Reading a minibinder's interface, one trial at a time

The starting design is a 68-residue minibinder, four strands and a helix, set against a largely helical DUF4890 domain-containing protein from Bacteroidota. Nothing here has been measured: all structures and effects on binding are predictions.

Target sequence: MKKLIFPLLLVFFAIGQAQTDKNSDLANNKSERHHLRLQDAKRTPAERANLQTKRMALHLDLTESQQKSVNALLLKQNEQRDLSFSAVKKDKEAGKQPTDAERYQQQVNRLDSQIAFQNEMKSILNEKQYAQWKTQREKSGKRLMMRKHHKGQHD

Starting binder: DDFEIEVVVDGYAFKIQLHYDSFLNDGKLEVVASKGGDKPKIYFVYVDAEEDDLDDVIEDVIEEILNQ

Predicted structure:
């Protein structure tokens, strides 16, 4: 029984078009997508870093030397991010909630990590590339936030 | 940085939050699933900010959890 529903059937109009689930092509495509999401290893940190590097290379016209340096930096950052989420998951599953002091320290650590990452990127990129990188970072975040607001259809 | 949806399906309560990282241009979708008085289960799912549709990822994850 499809009580599953998907709120997303409600929210996702293309898949609310997916009340066209009677369309076997759409159903098959959805089923294949389904098997990949809960696997944390859909893409390894190395694979994510490689794609991120190639996208940056296209957007910023990176040299081969810059690509190598950017890839190493992104790999390290992706690995650290995965470890951080694994730790959050473990704490939440144990019912552990951070104190206010711990929340403050977590923010300090996050900002310090971001400053260090930004400084390394600045040392790899030239001045024009660095300015473009910062601009792209701002635009990407707005795109994701916009889509969230656009979806305010049902609770 | 924070987007949160709450949804109830088949007696499951889902709390779903996107953690976006502008430095990496990627997302981690946090899904907390609970049913009745059972201990909640927590999932983190990678979202490719360039290629993935967030609604598709959410839909797929809910389906996968319900079909476990």
């Amino acid at each position: 029984m499809k009580k599953l529903i998907f709120p997303l059937l409600l929210v996702f109009f293309a898949i609310g078009q997916a009340q066209t689930d009677k369309n076997s092509d759409l159903a098959n495509n959805k089923s294949e997508r389904h098997h990949l999401r809960l696997q944390d290893a859909k893409r390894t940190p190395a694979e994510r870093a490689n794609l991120q590097t190639k996208r940056m290379a296209l957007h910023l016209d990176l040299t081969e030397s810059q690509q190598k340096s950017v890839n190493a930096l992104l790999l390290k950052q992706n690995e650290q991010r995965d470890l951080s989420f694994s730790a959050v998951k473990k704490d939440k599953e144990a019912g552990k909630q951070p104190t206010d002091a711990e929340r403050y320290q977590q923010q300090v650590n996050r900002l310090d990590s971001q400053i260090a990452f930004q400084n390394e990127m600045k040392s790899i990129l030239n001045e024009k590339q660095y300015a473009q990188w910062k601009t792209q970072r701002e635009k990407s975040g707005k795109r994701l936030m916009m889509r969230k607001h656009h979806k305010g259809q049902h609770d | 940085d924070d987007f949160e949806i709450e949804v109830v399906v088949d007696g499951y309560a889902f709390k779903i939050q996107l953690h976006y990282d502008s430095f990496l241009n990627d997302g981690k979708l946090e899904v907390v699933a609970s049913k009745g008085g059972d201990k909640p289960k927590i999932y983190f799912v990678y979202v490719d900010a360039e290629e993935d549709d967030l609604d598709d990822v959410i839909e797929d994850v809910i389906e996968e959890i319900l079909n476990q």

The binder's strands lie along target Arg81, Phe85 and Lys89, one of its loops reaches target Phe117 and Trp133, and its helix faces target Arg33 and Arg37. Each trial makes substitutions in the running best, initially this design, and is judged against it.

The first trial is p.Glu64Gln, in the binder's helix, where the glutamate hydrogen-bonds to the backbone of target Arg37 and Leu38. Provided this substitution is present, the binder's predicted grip stays about the same, so it is not kept. Glutamine gives up those bonds but touches target His34 and Leu38, which may compensate.

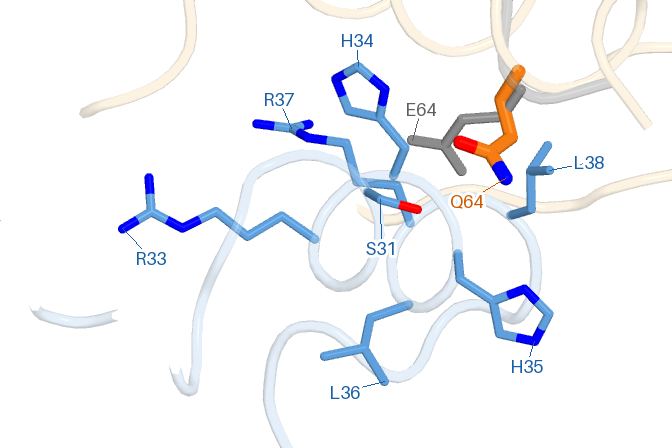
The site of p.Glu64Gln near target His34, Arg37 and Leu38, with the old side chain gray, the new one orange and target residues blue. Only one of the repeated predictions is pictured each time, with dashes for its possible hydrogen bonds; the text counts only contacts that most of the models share.

Next comes p.Ile42Val, in the fourth strand. The isoleucine rests against target Lys92 and Glu93 and makes a backbone hydrogen bond to target Lys89. When valine is introduced, the modelled complex is tighter, and this becomes the running best. Valine keeps those contacts, nestles against Lys89 and adds a backbone bond to Glu93. It still suits a strand, and its smaller size may let the chains approach more closely.

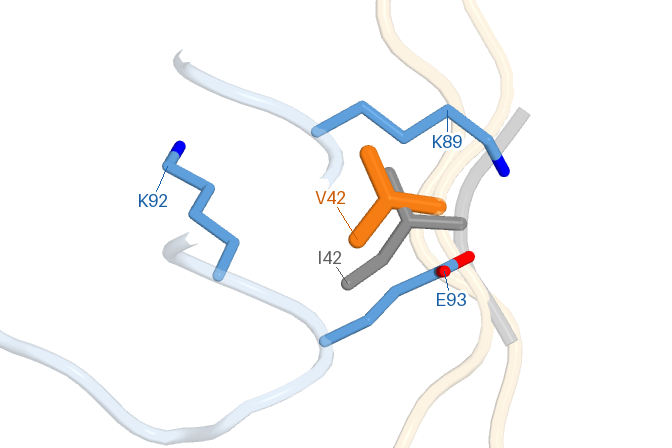
The site of p.Ile42Val beside target Lys89, Lys92 and Glu93.

The third trial combines p.Leu24Ser, p.Ala49Gly and p.Glu64Lys. In the loops, binder Leu24 touches target Gln52 and Gln77, and binder Ala49 bonds through its backbone to target Arg143; binder Glu64 holds the target's Arg37 loop. My read of the prediction is a probable loss in affinity. The binder moves, serine and glycine retain only backbone bonds, and lysine finds no stable partner. Lost packing, added flexibility or positive charge near arginines could each contribute.

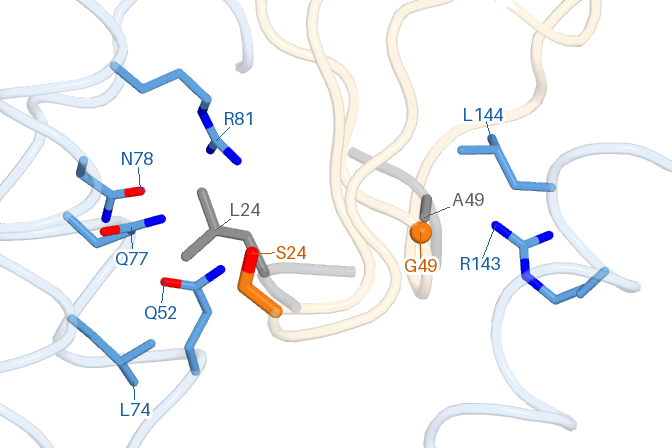
The sites of p.Leu24Ser and p.Ala49Gly, with target Gln52, Gln77 and Arg143.

The following trial, p.Phe23Val, changes a loop residue lying among target Gln114, Phe117, Trp133 and Arg137. The variant is predicted to be a poorer binder than the running best. Valine reaches Gln114 and Phe117 but loses Trp133 and Arg137, suggesting that it is too small for this partly aromatic pocket.

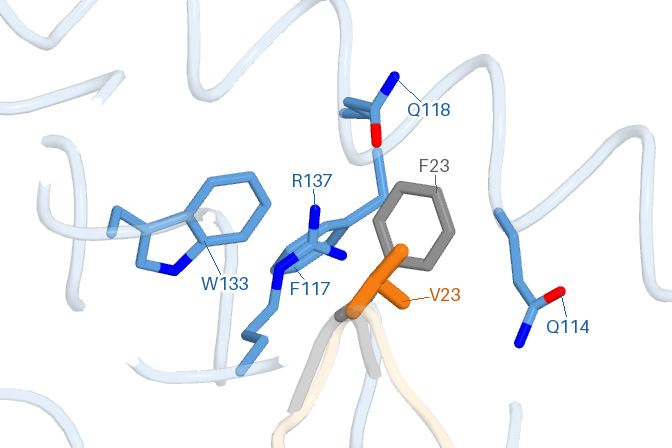
The site of p.Phe23Val among target Gln114, Phe117, Trp133 and Arg137.

In the fourth strand, p.Asp48Asn replaces an aspartate that forms salt bridges with target Arg43 and Arg55. Our model suggests that this hinders recognition of the target. Asparagine only grazes Arg55. Because it has nearly the same shape as aspartate, the missing charge is the likely cause.

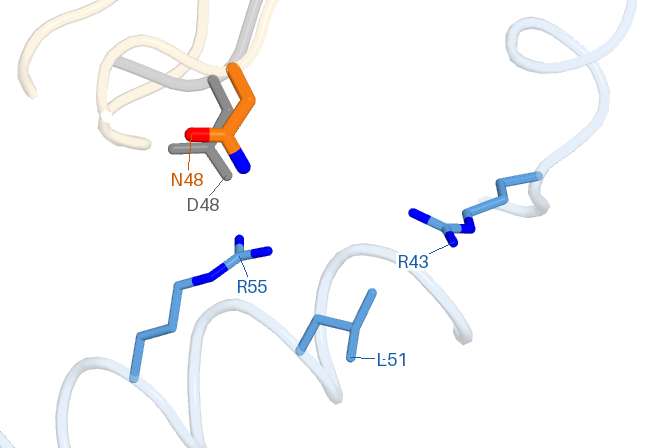
The site of p.Asp48Asn near target Arg43 and Arg55.

The sixth trial brings p.Phe3Ala, p.Glu64Asp and p.Asn67Gln. Binder Phe3, in the first strand, touches target Arg147; in the helix, Glu64 bonds to the target's Arg37 loop and Asn67 brushes target Lys30. Given these substitutions, the model expects essentially unaltered binding, and they are set aside. The binder repositions, alanine skims target Lys148, aspartate meets target His34 and Leu38, and glutamine has no lasting contact. The backbone bonds from binder position 64 again look dispensable.

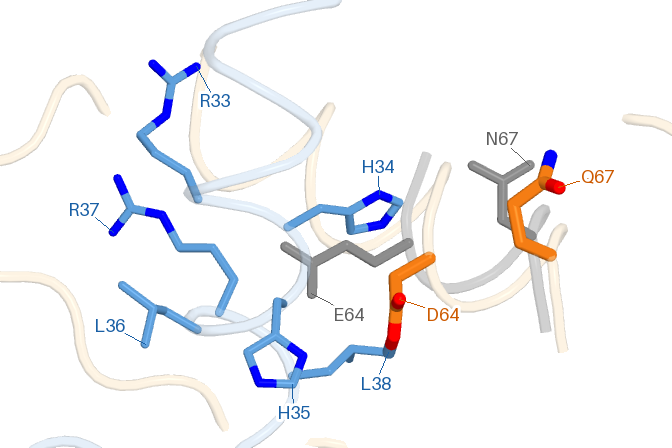
The sites of p.Glu64Asp and p.Asn67Gln, with target His34, Arg37 and Leu38.

Next are p.Leu18Phe, p.Phe23Leu and p.Gly27Leu. Binder Leu18, in the second strand, contacts target Leu144 and Met145, binder Phe23 fills its pocket, and binder Gly27, in the third strand, grazes target Arg81. With these present, the hold on the target is predicted to loosen. The binder settles differently: its Phe18 only brushes target Lys148, its Leu27 meets target Leu144, and its Leu23 still reaches target Phe117 and Trp133. Added bulk on the strands may matter as much as the lost ring.

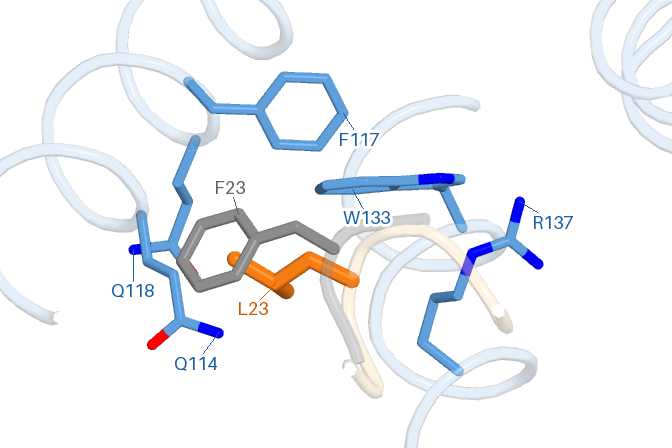
The site of p.Phe23Leu with target Phe117, Trp133 and Arg137.

The eighth trial is p.Asp26Gln, in the third strand, where aspartate hydrogen-bonds to target Gln52 and forms a salt bridge with target Arg81. When it is introduced, the computed complex is about as tight as before, and the running best stands. Glutamine hydrogen-bonds to target Asn78 and Arg81, so a neutral polar group apparently suffices.

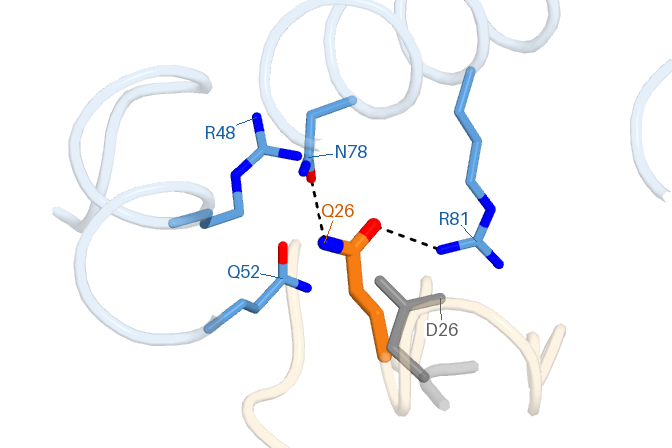
The site of p.Asp26Gln near target Gln52, Asn78 and Arg81.

The same p.Asp26Gln then appears with p.Ala13Ser and p.Tyr46Asp. Binder Ala13, in the second strand, has no regular partner, Asp26 pairs with target Arg81, and Tyr46, in the fourth strand, leans on target Arg43 and Arg48. Here I read the prediction as a probable gain in affinity, and all three enter the running best. Serine remains unengaged, glutamine makes a backbone bond to Arg81, and the new aspartate forms a salt bridge with Arg48, despite lying near target Asp82. That bridge is a plausible explanation, but no trial isolates it.

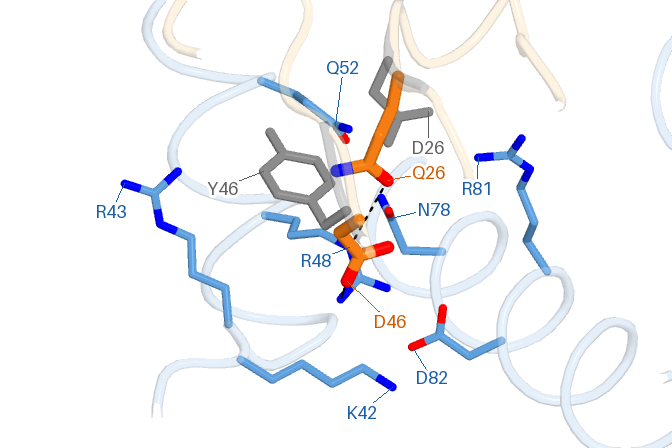
The sites of p.Tyr46Asp and p.Asp26Gln, with target Arg48, Arg81 and Asp82.

The tenth trial applies p.Phe23Val to this updated binder, whose ring now touches target Gln118 along with the rest of its pocket. The prediction is a poorer binder than the running best. Valine keeps target Gln114, Phe117 and Arg137 but misses Gln118 and Trp133. In both backgrounds, failure to reach the tryptophan accompanies the decline.

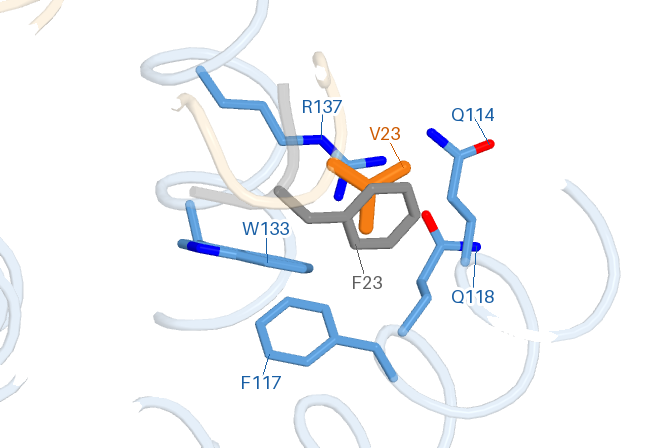
The site of p.Phe23Val with target Phe117, Gln118 and Trp133.

On the helix, p.Glu59Asp shortens a side chain that forms salt bridges with target Lys30 and Arg33. Our model suggests little effect on recognition, and the substitution is not carried forward. Aspartate holds neither partner. Such bridges may be worth little if water competes readily for the charges.

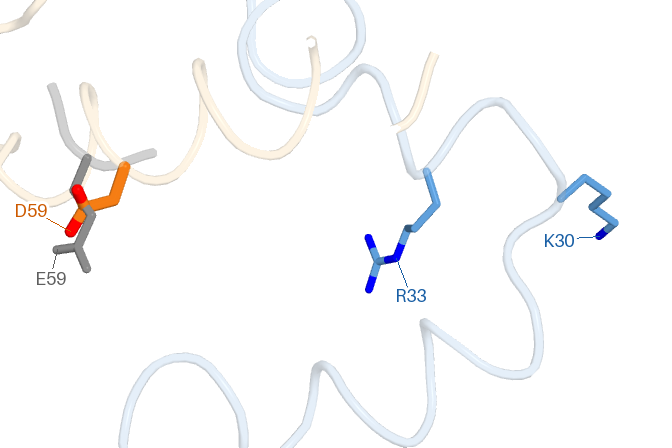
The site of p.Glu59Asp near target Lys30 and Arg33.

The twelfth trial joins p.Asp21Glu, p.Leu24Asn and p.Lys28Tyr. Binder Asp21, in the second strand, forms a salt bridge with target Arg81, and binder Leu24 contacts target Gln52 and Gln77. Binder Lys28, in the third strand, lies against target Arg81 and Phe85 and pairs with target Asp82, though close to the like-charged target Arg48. Given this set, the model expects greatly diminished binding. The binder is displaced, with glutamate grazing target Arg110, asparagine meeting target Phe117 and tyrosine keeping only Phe85. Disruption around Arg81 is a likely cause, though the blame cannot be divided.

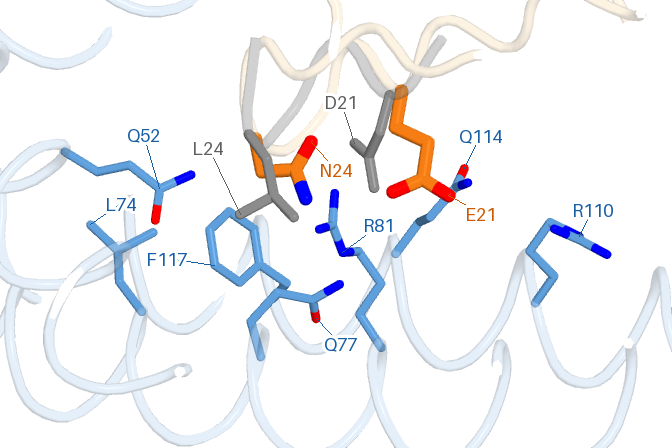
The sites of p.Leu24Asn and p.Asp21Glu, with target Gln52, Arg81, Arg110 and Phe117.

The next trial takes p.Lys28Tyr alone, replacing the lysine that spans target Arg81, Asp82 and Phe85. With tyrosine present, the modelled hold loosens. The ring touches only Phe85, the binder shifts, and binder His19 loses its backbone bond to Arg81. Lysine's slender chain and salt bridge seem to outweigh any repulsion from target Arg48. The decline is smaller than in the preceding trial, implicating at least one of the other substitutions there.

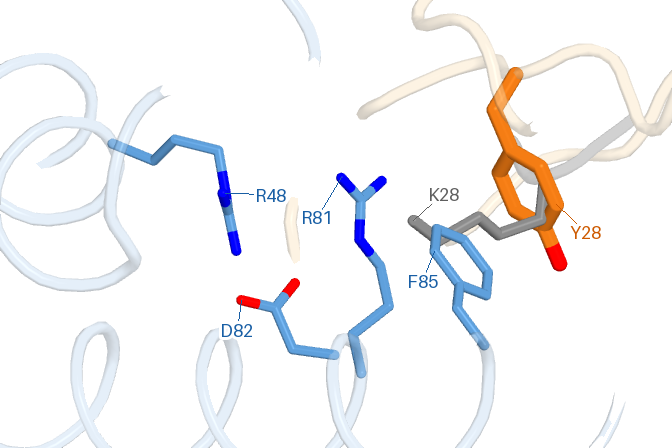
The site of p.Lys28Tyr among target Arg48, Arg81, Asp82 and Phe85.

Back on the helix, p.Val57Ala trims a residue resting against target Arg37. When it is introduced, the predicted complex is no different to speak of, so valine stays. Alanine still touches Arg37, suggesting that a small side chain is enough.

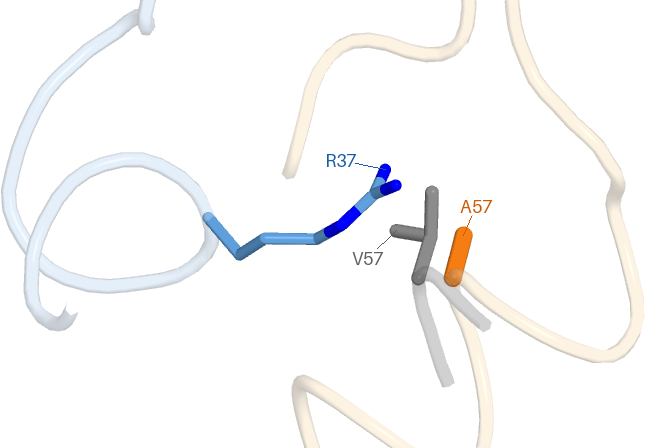
The site of p.Val57Ala beside target Arg37.

The fifteenth trial combines p.Asp21Lys, p.Asp46Glu and p.Asp53Tyr. Binder Asp21 and Asp46 pair with target Arg81 and Arg48 respectively, while binder Asp53, in a loop, has no consistent contact. My reading of the model is a probable large loss in affinity. The variant cannot be placed reliably, so its contacts are unknown. Lysine facing Arg81 would turn attraction into repulsion, but that remains an inference.

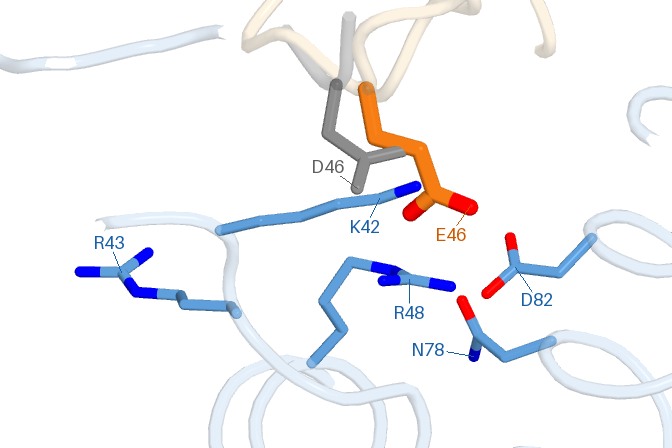
The site of p.Asp46Glu near target Arg48 and Asp82, with the variant laid onto the earlier design's pose.

Then come p.Asp10Gln, p.Glu50Pro and p.Asp53Ile, all in loops. Of the old residues, only Glu50 has a steady partner, target Arg55. This variant is computed to bind less well than the running best. Glutamine meets target Phe13, proline meets target Leu144, and isoleucine stays free, while binder Ala49 loses its backbone bond to target Arg143. Proline may distort the loop, or the lost negative charges may matter against so basic a target.

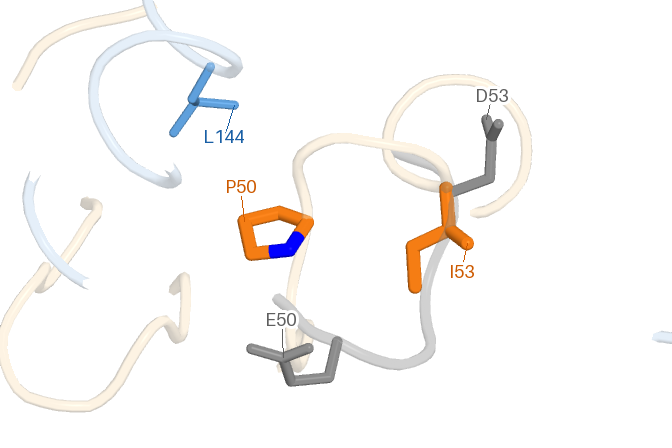
The sites of p.Glu50Pro and p.Asp53Ile with target Leu144, the old binder laid onto the new pose.

The seventeenth trial makes p.Asp21Ala, p.Gly27Ala and p.Lys41Glu. Binder Asp21 pairs with target Arg81, which binder Gly27 grazes, and binder Lys41, in the fourth strand, brushes target Glu93. Our model suggests that the combination severely hinders recognition. No dependable arrangement emerges from which to read contacts. Replacing binder Asp21 with glutamate, lysine or alanine has each time accompanied a steep predicted decline, hinting that both its length and its charge count, although it never changes alone.

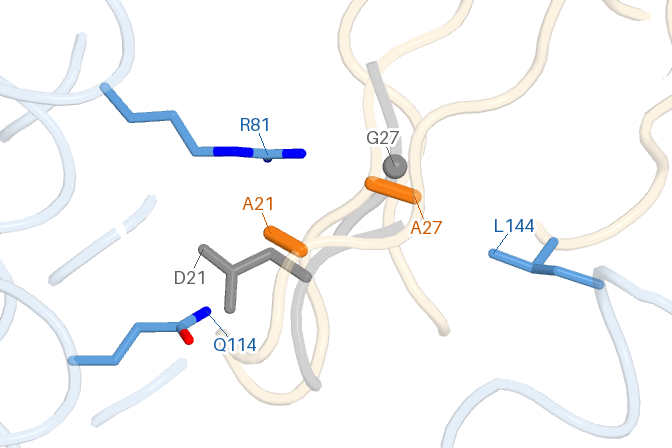
The sites of p.Asp21Ala and p.Gly27Ala with target Arg81 and Leu144, the variant laid onto the earlier design's pose.

Another trial groups p.Leu24Gln, p.Glu50Gln and p.Ile65Val. Binder Leu24 contacts target Gln52 and Gln77, Glu50 touches target Arg55, and Ile65, on the helix, skims target Leu38. Given these, the model expects diminished binding. The new residues keep those partners, and binder Gln24 adds target Phe117, so their own contacts do not explain the result. The binder does move, losing hydrogen bonds to target Gly141 and Arg143.

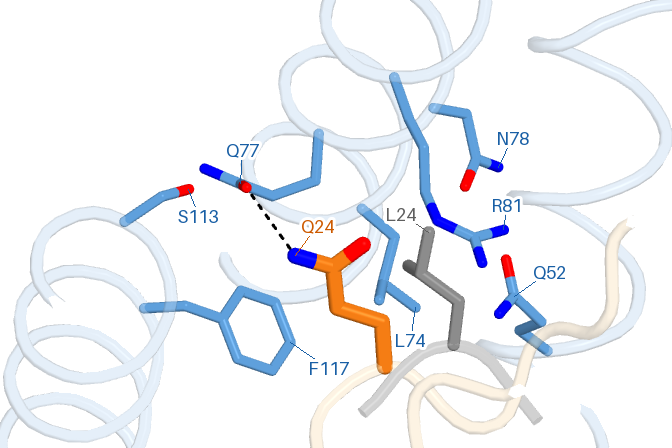
The site of p.Leu24Gln with target Gln52, Gln77 and Phe117.

The nineteenth trial unites p.His19Tyr, p.Ser22Leu and p.Phe23Val. Binder His19, in the second strand, touches target Phe85 and bonds through its backbone to target Arg81; in the loop, Ser22 grazes target Arg137 and Phe23 occupies its pocket. With all three present, the hold is predicted to loosen sharply. The binder changes position, tyrosine loses the Arg81 bond, leucine rests on Arg137, and valine keeps only target Gln114 and Phe117. The drop exceeds that for valine alone, so one or both companions probably add to it.

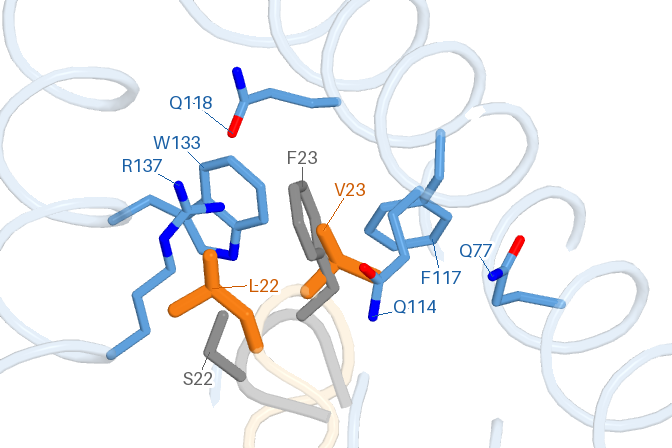
The sites of p.Phe23Val and p.Ser22Leu, with target Phe117, Trp133 and Arg137.

The best design overall carries p.Ala13Ser, p.Asp26Gln, p.Ile42Val and p.Tyr46Asp. It is predicted to bind better than the starting design, with a confidently modelled interface.

Final binder: DDFEIEVVVDGYSFKIQLHYDSFLNQGKLEVVASKGGDKPKVYFVDVDAEEDDLDDVIEDVIEEILNQ

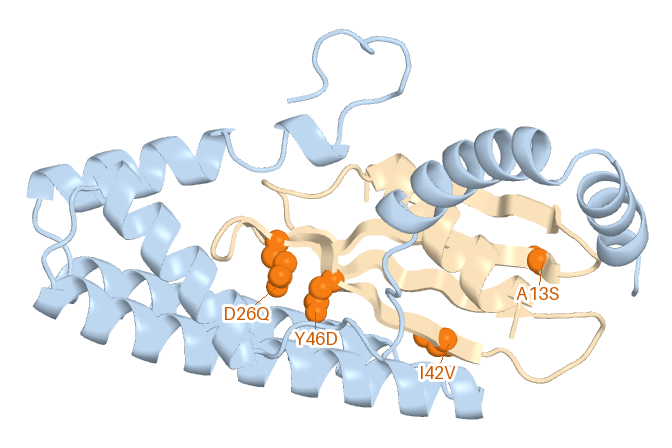
The whole final complex, with the target pale blue, the binder pale orange and side chains that differ from the start as orange spheres.

Against this arginine-rich target, the predictions favor well-placed acids: binder Asp48 facing target Arg43 and Arg55 and, on evidence from combined substitutions, binder Asp21 facing target Arg81 and binder Asp46 facing target Arg48. They also favor a large hydrophobic side chain, preferably phenylalanine, at binder position 23 to reach target Phe117 and Trp133, lysine at 28 to pair with target Asp82, and a compact valine at 42 beside target Lys89 and Glu93.

Binder positions 26, 57, 59 and 64 tolerate conservative changes, without predicted gain. The predictions argue against neutralizing binder Asp48, shrinking Phe23 to valine or putting tyrosine at 28. More tentatively, they discourage replacing binder Asp21, making Leu24 polar or altering Glu50, since every combination that does so fares worse.